# Designing a minibinder against bacterial GuaB

The target was the bacterial inosine-5'-monophosphate dehydrogenase GuaB, possibly a single domain of it.

Target sequence: MKTARQVLESKPSQAIYSVPPTATVYAALQLMAEKGIGALLVIEHGAIQGIVSERDYARKVILMQRTSRETLVRDIMTNAVIYVGASQTTDECMALMTRHRLRHLPVMEGEELIGMLSIGDLVKDIISEQQFIIEQLEHYITGGGR

Starting binder sequence: SEEVRYWNPFTGRYETITVEEFKKLYRRAYNAAASPEEKRIVYKLGILYFMLDEEYKAPIVETFLRIIKANQ

Predicted complex (target, then binder):
């Protein structure tokens, strides 16, 4: 069973992306598009204030007939952030995501933010595990190439 | 009700799957899975499927097809 840390370490990049709460939603969306990610941490003075996502934009800006250039991240972000520890298992992370309908979990080691785990990261990890099982079955059936 | 477009490695083309077809595929994959470990994987992906955006759904469909094929 992998931990949150192990899943983060398997990602192509361990960079952590953030915006201040005073950033426009437009600026946050530009950063998300540039980095190929669906959410950002909202950080002010080194403290996590929330999480903003593409889904927040869709639900709280577009459907509310606001504009992303006039709306601030603090006005749509998720304030009640649920964290996971670096040693918590992927099953525990999945349980939190399903119970609370979350798609992102910041990962902490003590007081240190070490990354953000997405539901897509969990899916990729589970699929990679299954692909390995299939490859082991093929190897066993063929006698390891003997 | 929305359809998901996915690559079918066994027909060599893109196909679509509805929610109801996915539920049937889930049951087939779960029953075909040979080990408790594979059954847990099918179960987890089946739950996550309904929380995901479309781009992450397609790899789950392909995974279930591969499990079914590998365990025939």
């Amino acid at each position: 069973m992998k931990t949150a840390r192990q899943v983060l370490e398997s990602k192509p990049s361990q960079a952590i992306y953030s915006v201040p709460p005073t950033a426009t939603v437009y600026a946050a969306l530009q950063l998300m598009a540039e980095k190929g990610i669906g959410a950002l941490l909202v950080i002010e003075h080194g403290a996590i204030q929330g999480i903003v996502s593409e889904r927040d934009y869709a639900r709280k800006v577009i459907l509310m007939q606001r504009t992303s250039r006039e709306t601030l991240v603090r006005d749509i972000m998720t304030n009640a952030v649920i964290y996971v520890g670096a040693s918590q298992t992927t099953d525990e992370c999945m349980a939190l995501m399903t119970r609370h309908r979350l798609r992102h979990l910041p990962v902490m080691e003590g007081e240190e933010l070490i990354g953000m785990l997405s539901i897509g990261d969990l899916v990729k990890d589970i699929i990679s595990e299954q692909q390995f099982i299939i490859e082991q079955l093929e190897h066993y059936i063929t006698g390891g190439g003997r | 009700s929305e359809e998901v477009r996915y690559w079918n490695p066994f027909t060599g083309r893109y196909e679509t799957i509805t929610v109801e077809e996915f539920k049937k595929l889930y049951r087939r994959a779960y029953n075909a899975a040979a080990s408790p470990e594979e059954k847990r994987i099918v179960y987890k992906l089946g739950i996550l499927y309904f929380m995901l955006d479309e781009e992450y759904k397609a790899p789950i469909v392909e995974t279930f097809l591969r499990i079914i094929k590998a365990n025939q």

Every structure and every effect on binding described here came from computational prediction, and should be read as a plausible estimate rather than a measurement.

## Helix 2 against target Q130, M94 and I126

The E38S variant's predicted affinity for the target increased. In the binder's second helix, E38 had hydrogen-bonded to target Q130 and packed against both Q130 and I133. Serine kept the hydrogen bond through a much shorter, uncharged side chain and gave up the packing. That packing appeared dispensable, although the contacts alone did not explain the gain. The variant became the current lead.

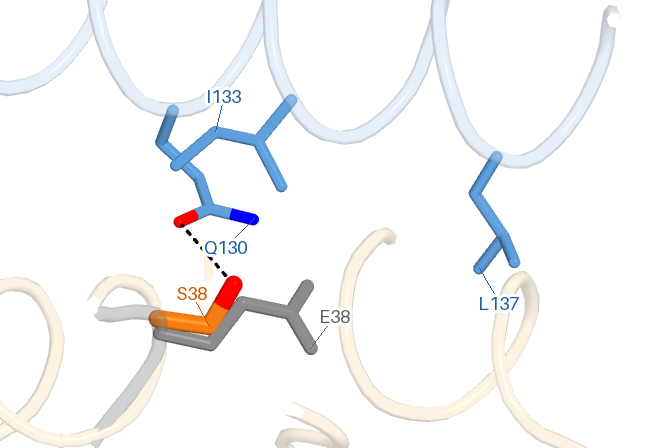
E38S beside target Q130, I133 and L137, with the old side chain in gray, the new one in orange and target residues in blue. Throughout, dashed lines are the polar contacts of just the one model drawn; some don't hold up in repeat predictions, and the text doesn't count them.

Were the current lead to take on I47V, the expected result would be essentially no change in binding. Binder I47, also in helix 2, lay against target M94, and valine did the same with one carbon fewer. The smaller hydrophobic group seemed sufficient for this contact, but it offered no advantage, and I47 was retained.

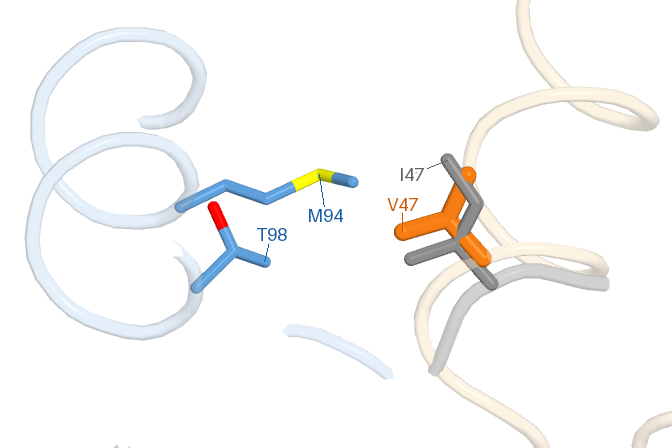
I47V beside target M94 and T98.

The computed outcome of K44Y for engagement of the target was a large loss. Binder K44 had done two jobs from helix 2: its charged tip formed a salt bridge with target D91, while its hydrocarbon stem packed against M94 and I126. Tyrosine touched target M94 and A95 but could not supply the charge.

Other contacts shifted too. Binder R40 took up a salt bridge with target D91, and binder L45 and I47 reached target V123 and T98, respectively. Meanwhile, binder S38 lost its hydrogen bond to target Q130, and binder I41 lost contact with target I126 and E129. Removing the lysine appeared to have unsettled the seating of the helix, and the substitution was dropped.

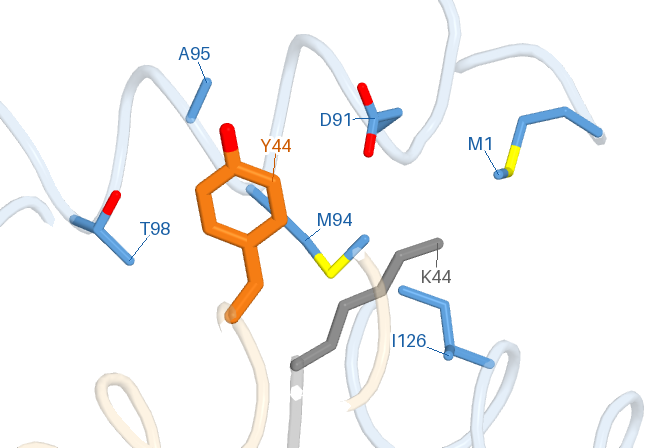
K44Y beside target M1, D91, M94, A95, T98 and I126.

The L45I variant's modelled affinity fell sharply. Binder L45, the next residue along helix 2, had nestled against target I126 and I127, whereas the isoleucine variant yielded no reliable arrangement of the complex. The two residues are equal in size, but isoleucine branches closer to the backbone and suits helices somewhat less well. Shape may therefore have mattered as much as hydrophobicity. L45 was kept.

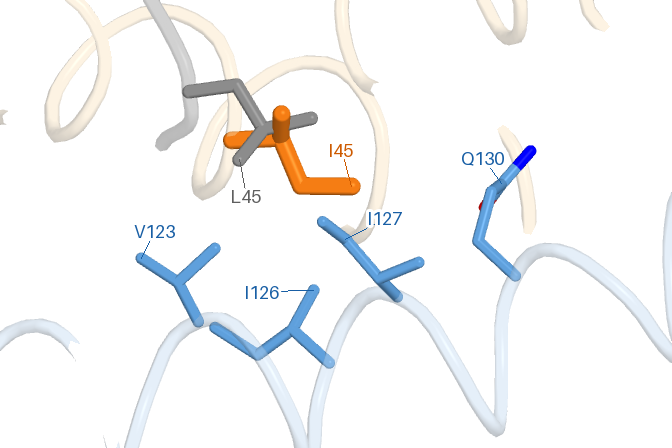
L45I beside target V123, I126, I127 and Q130.

With I47M, binding would be expected to stay about the same. Methionine packed against target M94 just as isoleucine had, and binder E37 picked up a contact with target I133. Together with the valine result, this suggested that position 47 accepted hydrophobic side chains of differing length and branching. The current lead was unchanged.

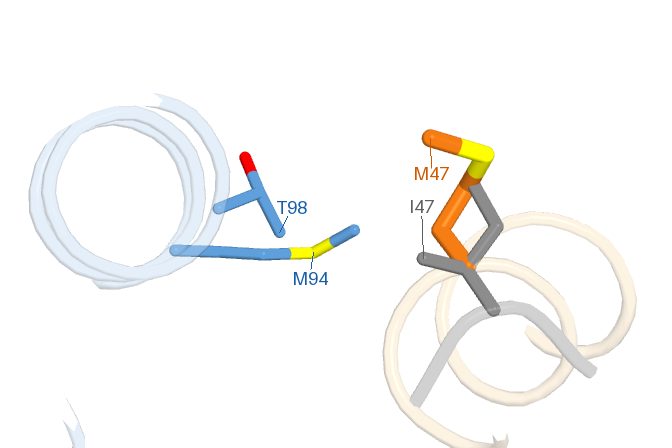
I47M beside target M94 and T98.

## Helix 3 and the leucines of helix 2

For P59F, the predicted outcome was a large loss of engagement. Binder P59, in helix 3, only grazed target I127, and phenylalanine made no more of that contact. Elsewhere, binder I60 lost its packing against target V123, and binder S38 lost its hydrogen bond to target Q130. The bulky ring may have disturbed how the binder's helices sat on the target, even from the margin of the interface. It was not adopted.

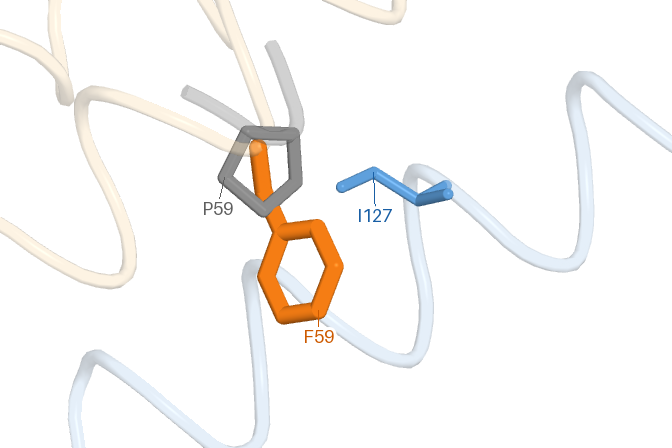
P59F beside target I127.

The L45F variant's computed affinity decreased greatly. In place of leucine's packing against target I126 and I127, the prediction again offered no dependable binding geometry. Neither an isomer of leucine nor a larger aromatic residue had been tolerated, which pointed to a close steric fit at binder position 45. Leucine stayed.

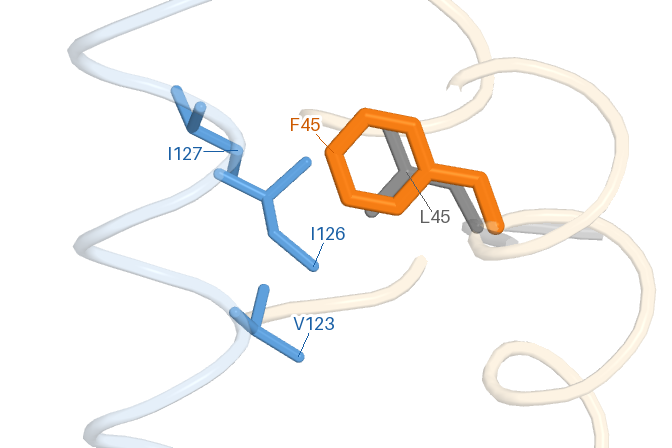
L45F beside target V123, I126 and I127.

Were the binder to acquire L48F, the modelled result would be much weaker binding. Binder L48 projected from helix 2 into a hydrophobic patch formed by target M94, I119 and V123. Phenylalanine kept those neighbors and also reached target L122 and I126. Touching more residues did not mean fitting better: the rigid ring may have crowded a space that leucine already filled well. The substitution was discarded.

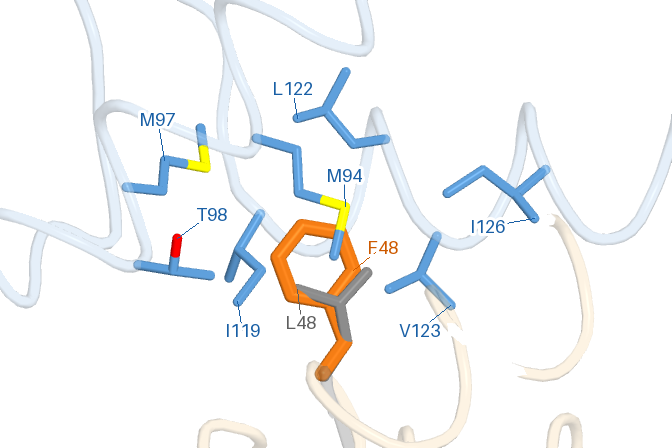
L48F beside target M94, M97, T98, I119, L122, V123 and I126.

The predicted outcome of R66K was no appreciable change in engagement. Binder R66, in helix 3, merely brushed target Q131 and I134, as did the lysine. Exchanging one long, positive side chain for another at so peripheral a site probably altered little that the target encountered. The current lead kept R66.

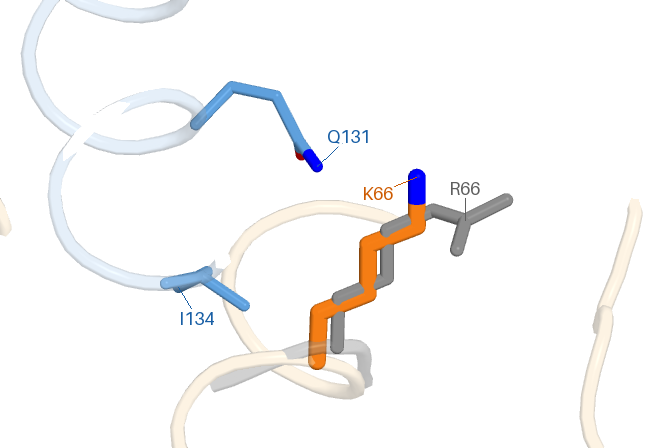
R66K beside target Q131 and I134.

## Around target D91

The K44E variant's predicted affinity dropped steeply. Lysine had paired with target D91 and lain across M94 and I126, but with glutamate the complex could not be modelled with confidence. The substitution would have put a negative charge where a positive one had faced the aspartate, so repulsion was a likely contributor. It was not carried forward.

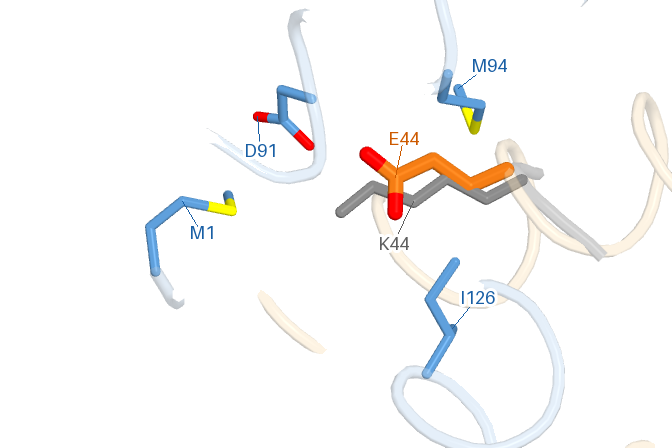
K44E beside target M1, D91, M94 and I126.

Introducing K44F would likewise be expected to weaken binding greatly, and this variant also lacked a trustworthy bound structure. Phenylalanine could in principle have packed against target M94 and I126, but it had nothing to offer the charge of D91. Tyrosine, glutamate and phenylalanine all lacked lysine's combination of a flexible stem and a positive tip, the simplest explanation for their shared outcome. Binder K44 remained.

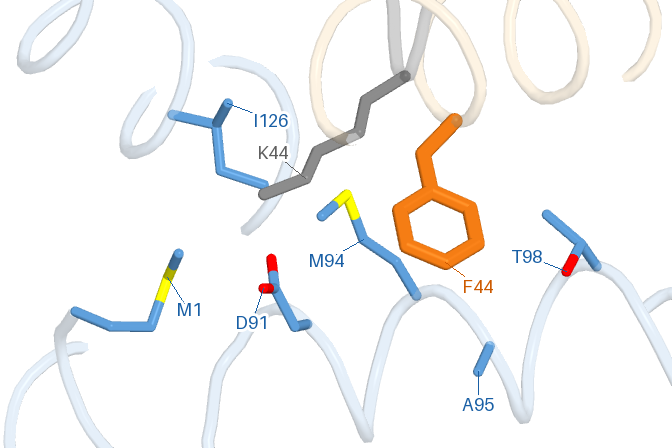
K44F beside target M1, D91, M94, A95, T98 and I126.

The computed outcome of R40Y for engagement of the target was an improvement. Binder R40, one helical turn before K44, had made no consistent contact with the target in the current lead. Tyrosine packed against target D91 and hydrogen-bonded to it, while binder K44 lost its contact with target I126.

The ring probably presented a hydrogen-bonding group to the aspartate more steadily than the flexible arginine had. Tyrosine was thus favored beside the lysine, although it had been poorly tolerated in place of it. This variant, carrying E38S and R40Y, became the current lead.

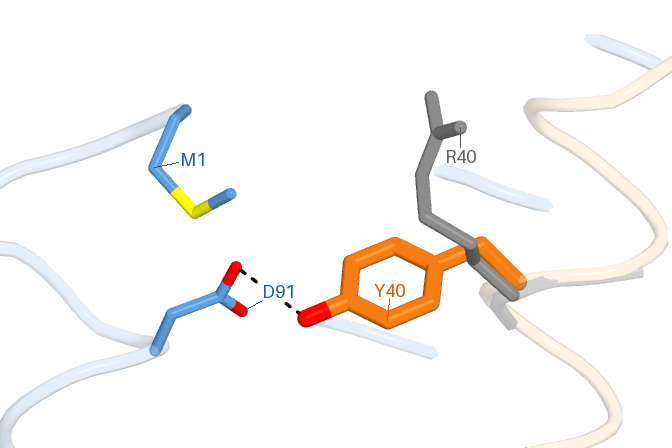
R40Y beside target M1 and D91.

## The two ends of helix 2

The M51L variant's modelled affinity was far lower. At the C-terminal end of helix 2, binder M51 had packed against target M97, T98 and I119 and made a backbone hydrogen bond with R103. Leucine preserved all of these except the contact with M97. Methionine's longer, unbranched chain apparently reached a part of the site that leucine could not, and M51 was retained.

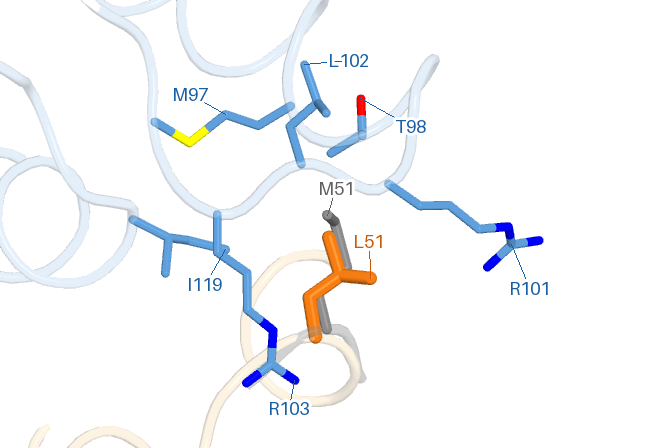
M51L beside target M97, T98, R101, L102, R103 and I119.

Were the binder to take on E37R and E54N together, the predicted result would be an improvement in binding. Near the start of helix 2, binder E37 had packed against target I133, and in the starting design it had sat close to the like charge of target E129. Arginine kept the I133 contact, packed against E129 and formed a salt bridge with it. At binder position 54, in helix 3, neither glutamate nor asparagine made a lasting target contact.

Binder K44 also regained its contact with target I126, and binder Y56 lost its contact with target G120. The new charge pair was the most plausible source of the gain, but neither substitution was tested alone, so the credit could not be assigned. Both entered the current lead.

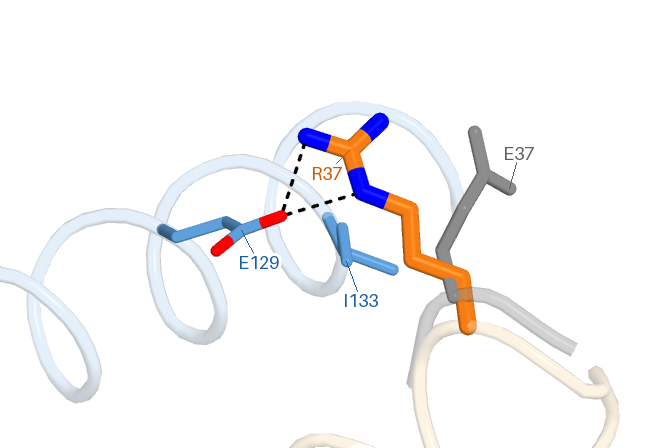
E37R beside target E129 and I133.

The expected outcome of T18S combined with S38E was little or no change in engagement. Binder position 18 lay in a loop and had no stable target contact as either threonine or serine. The restored E38 hydrogen-bonded to target Q130 and again packed against Q130 and I133, while binder Y56 recovered its contact with target G120.

Serine's earlier advantage at position 38 therefore did not reappear. The neighboring binder R37 may have made a negative charge there easier to accommodate, although an effect of T18S could not be excluded. Neither substitution was kept.

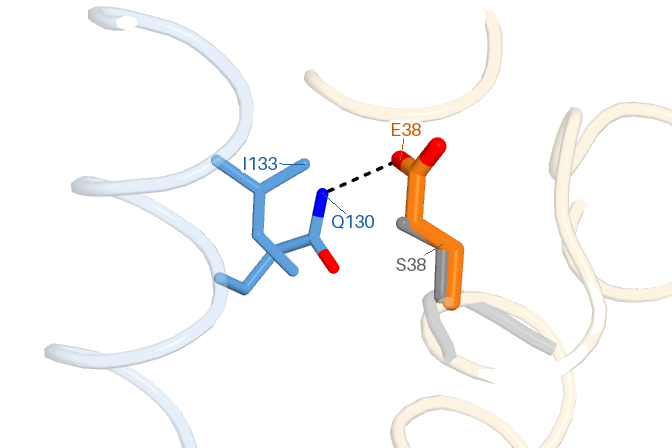
S38E beside target Q130 and I133.

## Helix 3 beside target I127

The P59A variant's predicted affinity was maintained. Like proline, alanine only skimmed target I127. Binder Y56 gained contacts with target G120 and K124, while binder K44 lost its packing against target I126. Since proline could be replaced without penalty, the earlier loss with phenylalanine probably reflected bulk rather than a need for proline's backbone constraint. The current lead kept P59.

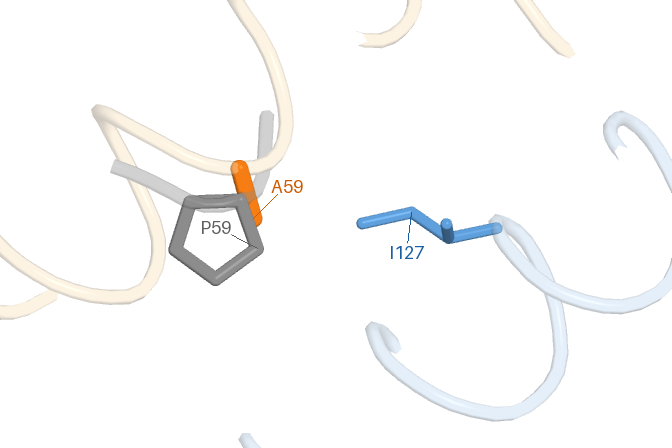
P59A beside target I127.

## What the target wants from a binder

The best design carried E37R, E38S, R40Y and E54N. It was predicted to bind far better than the starting design, through a confidently modelled interface.

Final binder sequence: SEEVRYWNPFTGRYETITVEEFKKLYRRAYNAAASPRSKYIVYKLGILYFMLDNEYKAPIVETFLRIIKANQ

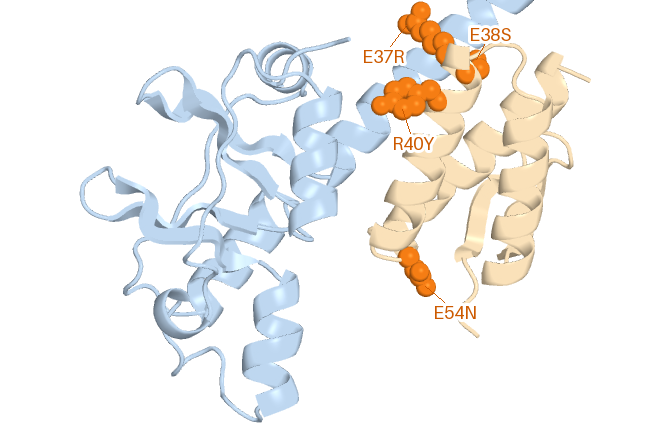
The whole final complex, with the target in pale blue, the binder in pale orange and the side chains that differ from the start as orange spheres.

The predictions favored a helix that laid closely fitted, nonaromatic side chains on the target's hydrophobic surface. Binder L45 met target I126 and I127, L48 met target M94, I119 and V123, and M51 reached target M97, T98 and I119. Binder position 47 was more permissive, accepting isoleucine, valine or methionine against target M94. Binder I41, L52, I60, T63 and I67 added packing, and binder D53 paired with target R55, but none of these was varied.

Around this core, the predictions favored partners for the target's acidic and polar groups. Target D91 was best served by a lysine at binder position 44, supported by a hydrogen-bonding tyrosine at 40. Target E129 paired with an arginine at binder position 37, a substitution assessed only alongside E54N. Target Q130 hydrogen-bonded to either serine or glutamate at binder position 38, with serine preferred in the starting background.

The changes to avoid, by these predictions, were an aromatic or acidic residue at binder position 44, phenylalanine at 45, 48 or 59, and even the seemingly conservative L45I and M51L. Matching the target's shape and charge appeared to count for more than adding hydrophobic bulk.